Client: What chemical problem does this site on the YbjN domain-containing protein from Gloeobacterales pose?

Consultant: It mixes exposed aromatic and aliphatic side chains with acidic groups and an arginine. A binder must cover greasy surface while satisfying the charges beside it.

Client: The target's sequence is: MTTHAGSVSSEELQLSTHREEVEAVIDSLAVEGSVRFTQLPESDQGLMWIFKYGTVRVFVVMSGETDDDTLTIWAPVLKLPVAPDKSTALFEQLLRSNWLETWEARFCLREDEVALHTMRTLDSIDPAEISRAITIVATLADEYDEVLIEQFGGGAP

The starting design, an 84-residue minibinder, is: NELSEEELEEEFEKLFSSFDLSDEEIEVLRKIAFADSEEDISLEDAQSGRSILDKVLDSGKGGEIHKGKKVFLRIMRKIQRRLR

Co-folded model of the target and the binder:
Amino acid sequence: MTTHAGSVSSEELQLSTHREEVEAVIDSLAVEGSVRFTQLPESDQGLMWIFKYGTVRVFVVMSGETDDDTLTIWAPVLKLPVAPDKSTALFEQLLRSNWLETWEARFCLREDEVALHTMRTLDSIDPAEISRAITIVATLADEYDEVLIEQFGGGAP
Amino acid sequence: NELSEEELEEEFEKLFSSFDLSDEEIEVLRKIAFADSEEDISLEDAQSGRSILDKVLDSGKGGEIHKGKKVFLRIMRKIQRRLR
Repeated sequence: MTTHAGSVSSEELQLSTHREEVEAVIDSLAVEGSVRFTQLPESDQGLMWIFKYGTVRVFVVMSGETDDDTLTIWAPVLKLPVAPDKSTALFEQLLRSNWLETWEARFCLREDEVALHTMRTLDSIDPAEISRAITIVATLADEYDEVLIEQFGGGAP
Repeated sequence: NELSEEELEEEFEKLFSSFDLSDEEIEVLRKIAFADSEEDISLEDAQSGRSILDKVLDSGKGGEIHKGKKVFLRIMRKIQRRLR
């Protein structure tokens, strides 16, 4: 401990922001050198991180730091289209998996991609919940990206 | 894709050796990982397993989960199915 009186307020020493909590989780997960950070132009306080985990790219967005702001995480795993005769089977499998196989995440369509996704408000969120949300999306996406493409085709995102 | 029983044991050991878990906690996770179905897992073990996974997720060592992701997800899904 090298900090003493006068250089850092006690309030700054005793609090971590949700941004700092997100950054810590990303640092623990990301392939070295893969983290990209940007401020979103549509929000005064919106932040986005993009990082690699195993074979997938993971996106993390905070709309701000207030209780009503959101944490949104997604990771693409397959790019559409797939063969027409496999499309219904793919979507049925994704929906069935969402019931009890994806914890707090879910498969979604975003534009032409299948992605693992979760979103919640920051209200009452704690560091363990932030860690779990990012880790679960990253881990599921890394598991499923090769599996889904091998089974159903489509492209790598 | 699927792990043989030997591969599952090896991945289990690799994954959880990275976390500060007691022998009792590891035994709970082992019961869950190697159960044939979620119905073979007691409610108590599933609830304990949930608490233990939260501890793992809160550890700041999330990158270590990659080393045993199939085992981690296997345990998570069994807990989720059992507790629903």

Consultant: All structures and outcomes here are computed, not measured. Each step alters the parent, meaning the best binder so far.

Client: Binder Lys69, in helix 4, salt-bridges target Asp142, hydrogen-bonds to its backbone and touches Glu143. Would Lys69Tyr be worth keeping?

Consultant: No, predicted binding declines sharply, and no reliable complex emerges. Tyrosine probably fails because it brings no positive charge to this acidic patch.

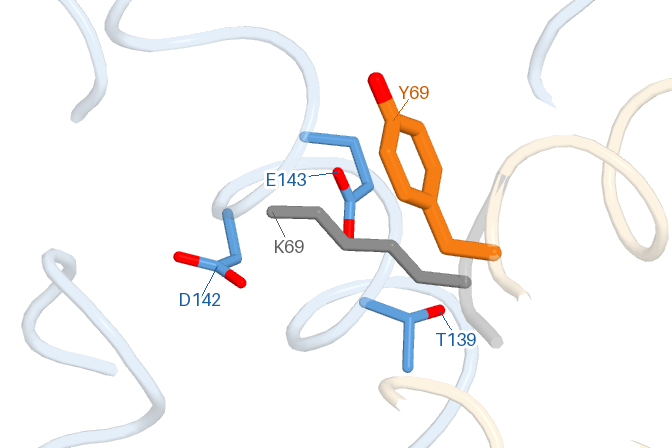
Lys69Tyr near target Thr139, Asp142 and Glu143, with the old side chain gray, the new orange and the target blue. Dashes in these pictures mark polar contacts in a single prediction; the text counts only contacts that most of the models share.

Client: Leu57, in helix 3, rests on target Arg132 and Thr135, its backbone bonding to Ser131. The binder's loop residue Gly60 grazes target Ser28, and its Ile79 contacts target Trp103. Would you expect Leu57Ile, Gly60Ala and Ile79Lys together to loosen the hold?

Consultant: Yes, the modelled hold loosens greatly. The placement becomes uncertain, and no single replacement can be blamed.

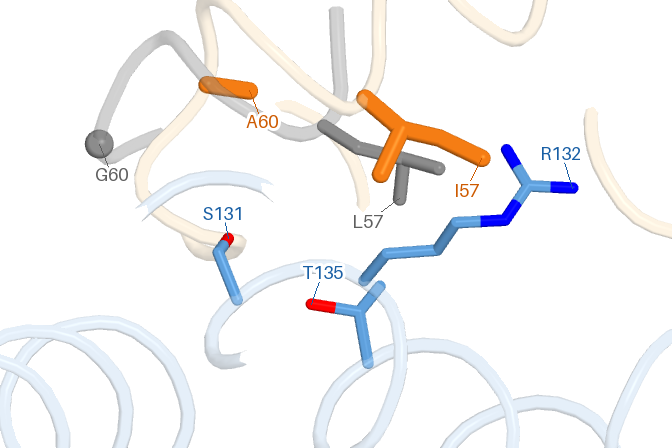
Leu57Ile and Gly60Ala, with target Ser131, Arg132 and Thr135.

Client: Characterise Leu57Lys alone, at that same contact with target Arg132 and Thr135.

Consultant: Strongly unfavourable: predicted binding suffers, with no dependable pose. Lysine likely gives up leucine's snug packing while putting a positive charge beside the target's arginine.

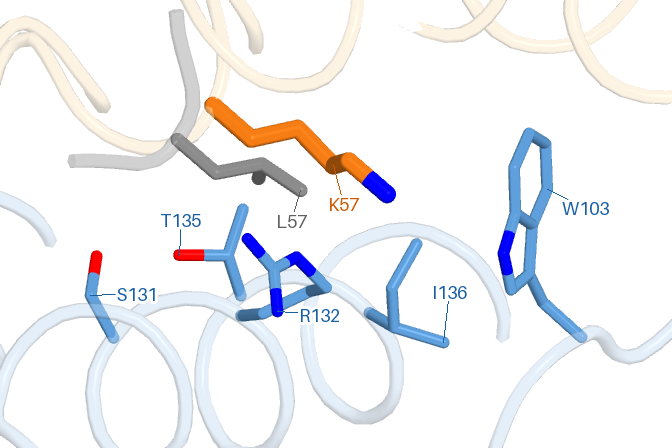
Leu57Lys amid target Trp103, Ser131, Arg132, Thr135 and Ile136.

Client: Binder Asp54 pairs with target Arg132, and Lys69 with target Asp142. Binder Gln80 lies against target Leu100 and Trp103, bonding to the latter's backbone. Where does Asp54Ser with Lys69Trp and Gln80Gly stand?

Consultant: Far behind the parent in predicted binding, without a trustworthy arrangement. Removing both charges and the glutamine's side chain plausibly costs several anchors, though their shares are unknown.

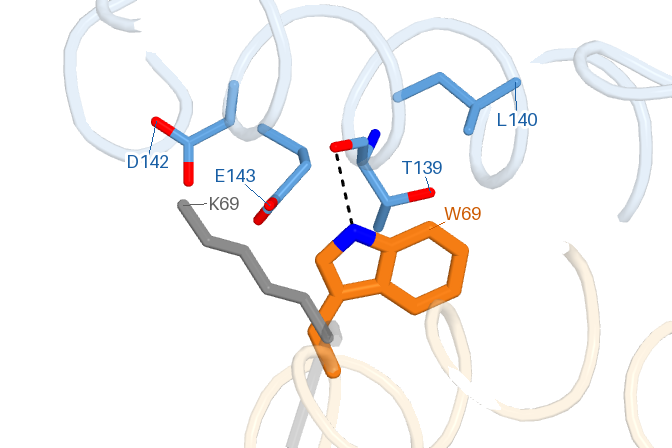
Lys69Trp beside target Thr139, Leu140, Asp142 and Glu143.

Client: Along helix 4, Leu73 touches target Thr139, Leu140 and Glu143, Met76 touches target Trp103 and Ile136, and Gln80 has its backbone bond. Is binding enhanced by Leu73Ser, Met76Phe and Gln80Phe?

Consultant: No, it is predicted to be much diminished, and the docking is unresolved. Lost packing, added bulk or the missing amide could each contribute.

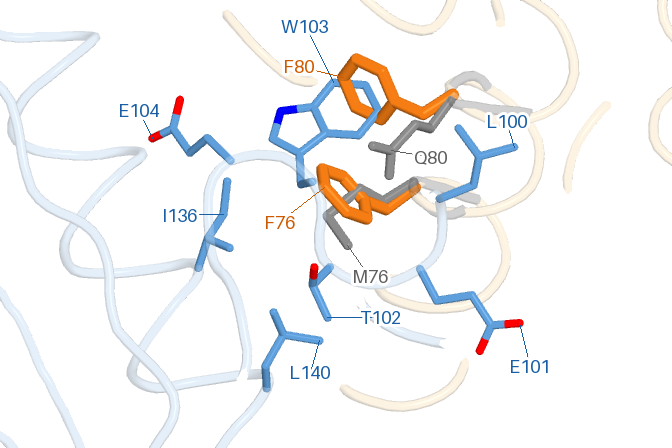
Gln80Phe and Met76Phe overlaid on the parent's pose, near target Leu100, Trp103 and Ile136.

Client: His66, in helix 4, leans on target Tyr53, bonds to it through its backbone, and hydrogen-bonds to target Asp142. Would His66Arg be worth adopting?

Consultant: Yes, predicted binding improves, so it joins the parent. Arginine lies against target Tyr53 and Gly54 and salt-bridges Asp142; its reach and dependable charge probably suit that acid better. Elsewhere, binder Gln80 gains a bond to target Trp99's backbone, while binder Arg77 loses one to Glu101's.

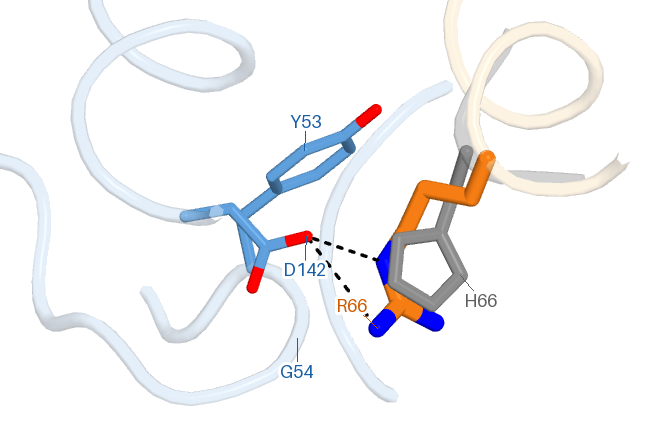
His66Arg with target Tyr53, Gly54 and Asp142.

Client: Binder Phe72 skims target Thr139, Met76 sits on target Trp103, and Gln80 now bonds to the backbones of target Trp99, Thr102 and Trp103. Would Phe72Gln, Met76Tyr and Gln80Leu loosen the hold?

Consultant: Yes, severely, in a prediction that settles on no clear pose. Leucine cannot make glutamine's side-chain hydrogen bonds, but the other replacements may matter too.

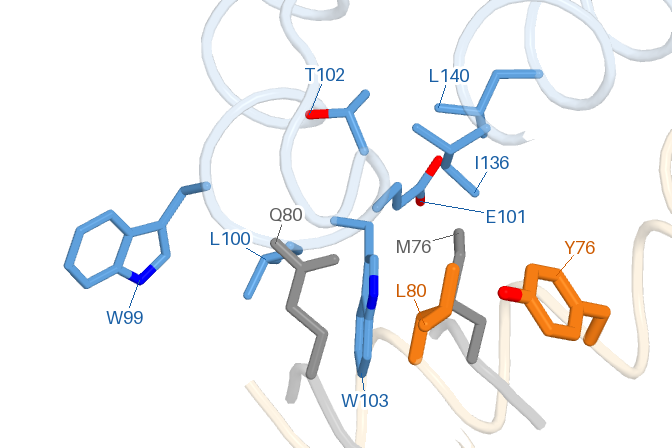
Gln80Leu and Met76Tyr overlaid on the parent's pose, around target Trp99, Thr102, Trp103 and Ile136.

Client: Ile79, late in helix 4, nestles against target Trp103. What is the effect of Ile79Arg?

Consultant: Very unfavourable for computed binding. Arginine hardly reaches the ring, and binder Gln80 loses its bonds to target Trp99 and Trp103. Despite a new salt bridge from binder Arg77 to target Glu101, this spot seems to need compact hydrophobic packing.

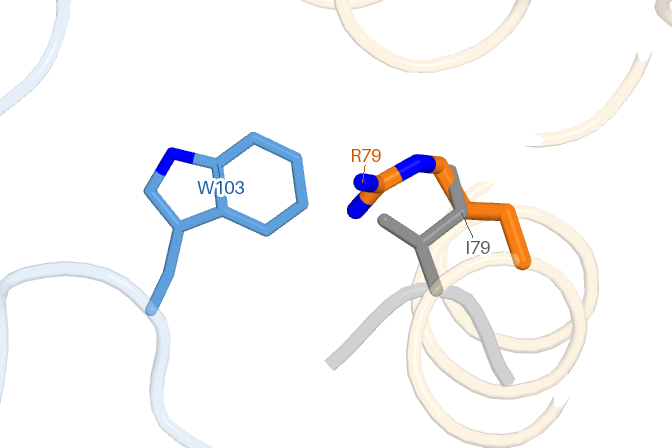
Ile79Arg beside target Trp103.

Client: Gly63, early in helix 4, only brushes target Ser28, Leu29 and Tyr53. Where does Gly63Lys stand?

Consultant: Ahead of the parent in predicted binding, and it carries forward. Lysine lies along target Leu29 and hydrogen-bonds to Ala30's backbone, while binder Arg66 settles against target Asp142. The long side chain apparently reaches surface that glycine leaves unused.

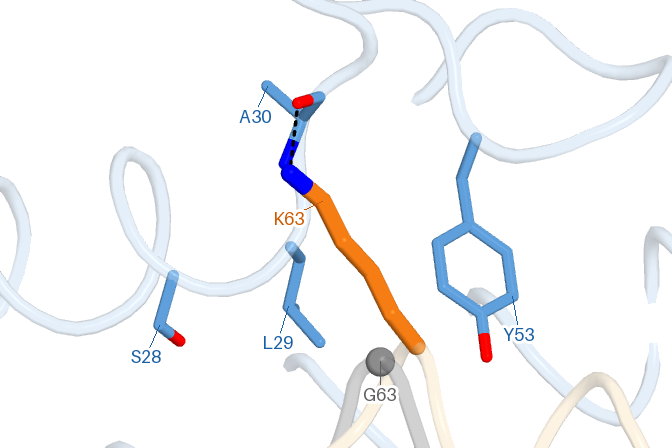
Gly63Lys with target Ser28, Leu29, Ala30 and Tyr53.

Client: Binder Ser42, in a loop, and Ile52, in helix 3, make no lasting target contact. Asp58 touches target Ala128 and salt-bridges Arg132. Do Ser42Ala, Ile52Val and Asp58Glu enhance binding?

Consultant: Yes, predicted binding is enhanced, and all three enter the parent. Glutamate keeps both contacts and also packs against target Arg132. Binder Leu53 gains target Trp103, though binder Leu73 leaves target Thr139 and Leu140. Glutamate's extra length may help, but nothing isolates it from the other two, which still make no steady contact.

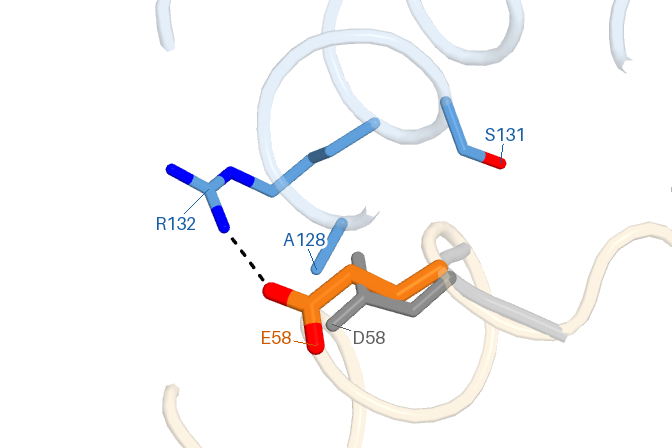
Asp58Glu with target Ala128, Ser131 and Arg132.

Client: Binder Met76 still rests on target Trp103. Would Met76Phe alone be worth keeping?

Consultant: No, predicted binding declines steeply. The ring touches more, reaching target Thr102, Trp103 and Ile136, but binder Asp54 loses its bond to Trp103 and binder Glu58 its salt bridge to target Arg132. The rigid bulk may displace helix 3, consistent with the earlier variants carrying aromatics here.

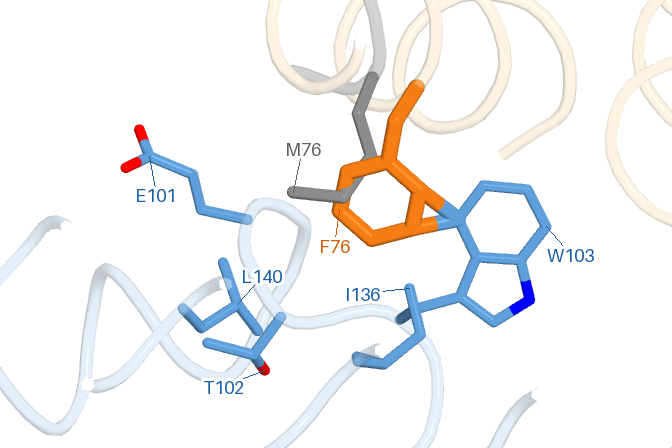
Met76Phe among target Thr102, Trp103, Ile136 and Leu140.

Client: Binder Glu58 and Arg66 salt-bridge target Arg132 and Asp142 respectively, and Gln80 bonds to the target backbone around Trp103. Would Glu58Ala, Arg66Val and Gln80Tyr loosen the hold?

Consultant: Yes, the computed hold is far looser. Alanine just grazes target Ser131, valine keeps only Tyr53, and tyrosine covers Leu100 and Trp103 without hydrogen bonds. Packing seemingly cannot replace these polar links, although the replacements cannot be judged separately.

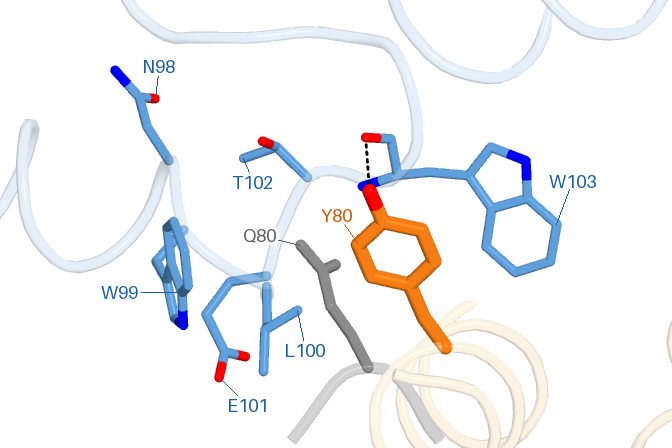
Gln80Tyr near target Trp99, Leu100, Thr102 and Trp103.

Client: Gly62, in helix 4, bonds through its backbone to target Tyr53. Characterise Gly62Phe.

Consultant: Highly unfavourable in the prediction, which yields no convincing complex. The backbone presumably approaches too closely to leave room for a ring.

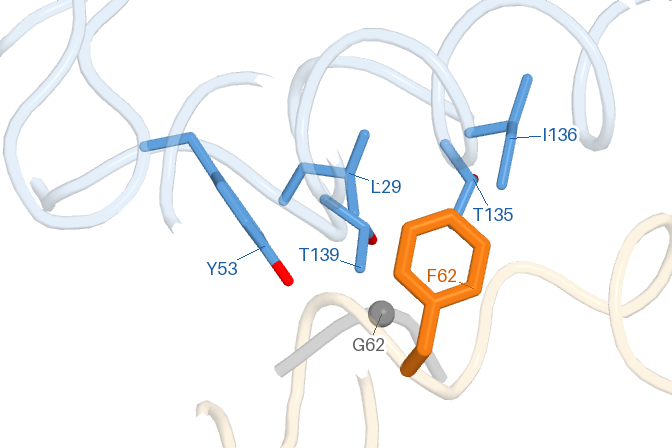
Gly62Phe overlaid on the parent's pose, near target Leu29, Tyr53, Thr135, Ile136 and Thr139.

Client: Arg50, in helix 3, now lies against target Trp103. Where does Arg50His stand?

Consultant: Far behind in predicted binding, with its placement in doubt. Histidine is shorter and mostly neutral, so it may cover the indole poorly, though that contact alone hardly explains so large a drop.

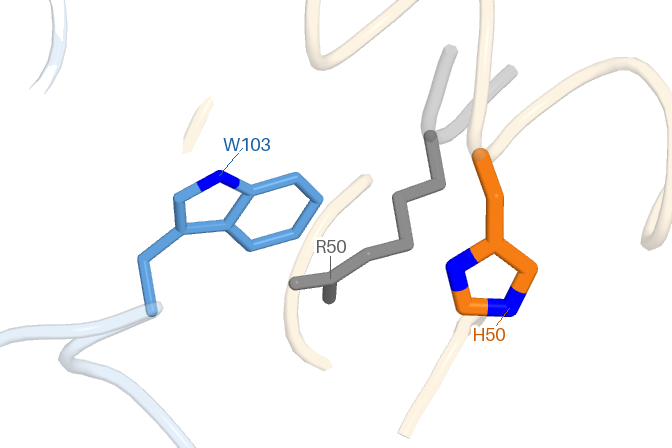
Arg50His overlaid on the parent's pose, beside target Trp103.

Client: Binder Leu53 touches target Trp103, Lys63 engages target Leu29 and Ala30, and Arg66 spans target Tyr53, Gly54 and Asp142. Is binding enhanced by Leu53Arg, Lys63Gly and Arg66Asn?

Consultant: No, the modelled binding is greatly diminished. The new arginine sits near the like-charged target Arg132, glycine makes only a backbone bond to Ser28, and asparagine retains just Tyr53. Binder Arg50 and Asp54 also lose target Trp103. Repulsion and the undoing of earlier gains probably combine.

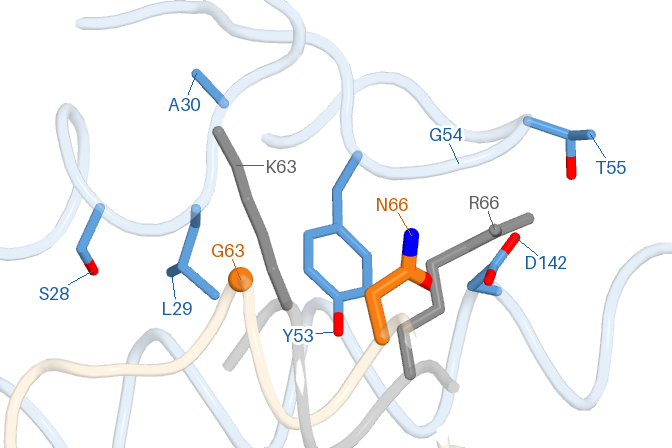
Arg66Asn and Lys63Gly, with target Ser28, Leu29, Ala30, Tyr53 and Asp142.

Client: Which design is best overall?

Consultant: The one carrying Ser42Ala, Ile52Val, Asp58Glu, Gly63Lys and His66Arg. Its interface is confidently modelled, and its predicted binding far exceeds the starting design's.

Its sequence is: NELSEEELEEEFEKLFSSFDLSDEEIEVLRKIAFADSEEDIALEDAQSGRSVLDKVLESGKGKEIRKGKKVFLRIMRKIQRRLR

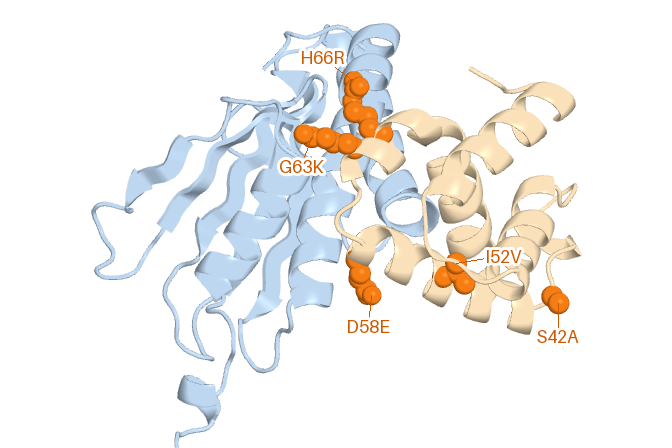
The final complex, target pale blue and binder pale orange, with side chains differing from the start as orange spheres.

Client: What does this target want from a binder?

Consultant: The predictions favour matched charges: binder Arg66 and Lys69 against target Asp142, with Lys69 also reaching Glu143, and binder Asp54 and Glu58 against target Arg132, beside the hydrophobic binder Leu57. Around target Trp103 they favour the binder's Arg50, Leu53, flexible Met76 and compact Ile79, with Gln80 bonding to the target backbone. Binder position 62 appears to need little bulk, whereas 63 benefits from lysine's reach. The preferences at 53, 54, 58 and 80 are less certain, since those change only in combination.

The predictions disfavour aromatics at binder positions 62, 69 and 76, positive charge at 57 or 79, and histidine at 50. They also warn against extra packing bought at the cost of salt bridges and hydrogen bonds.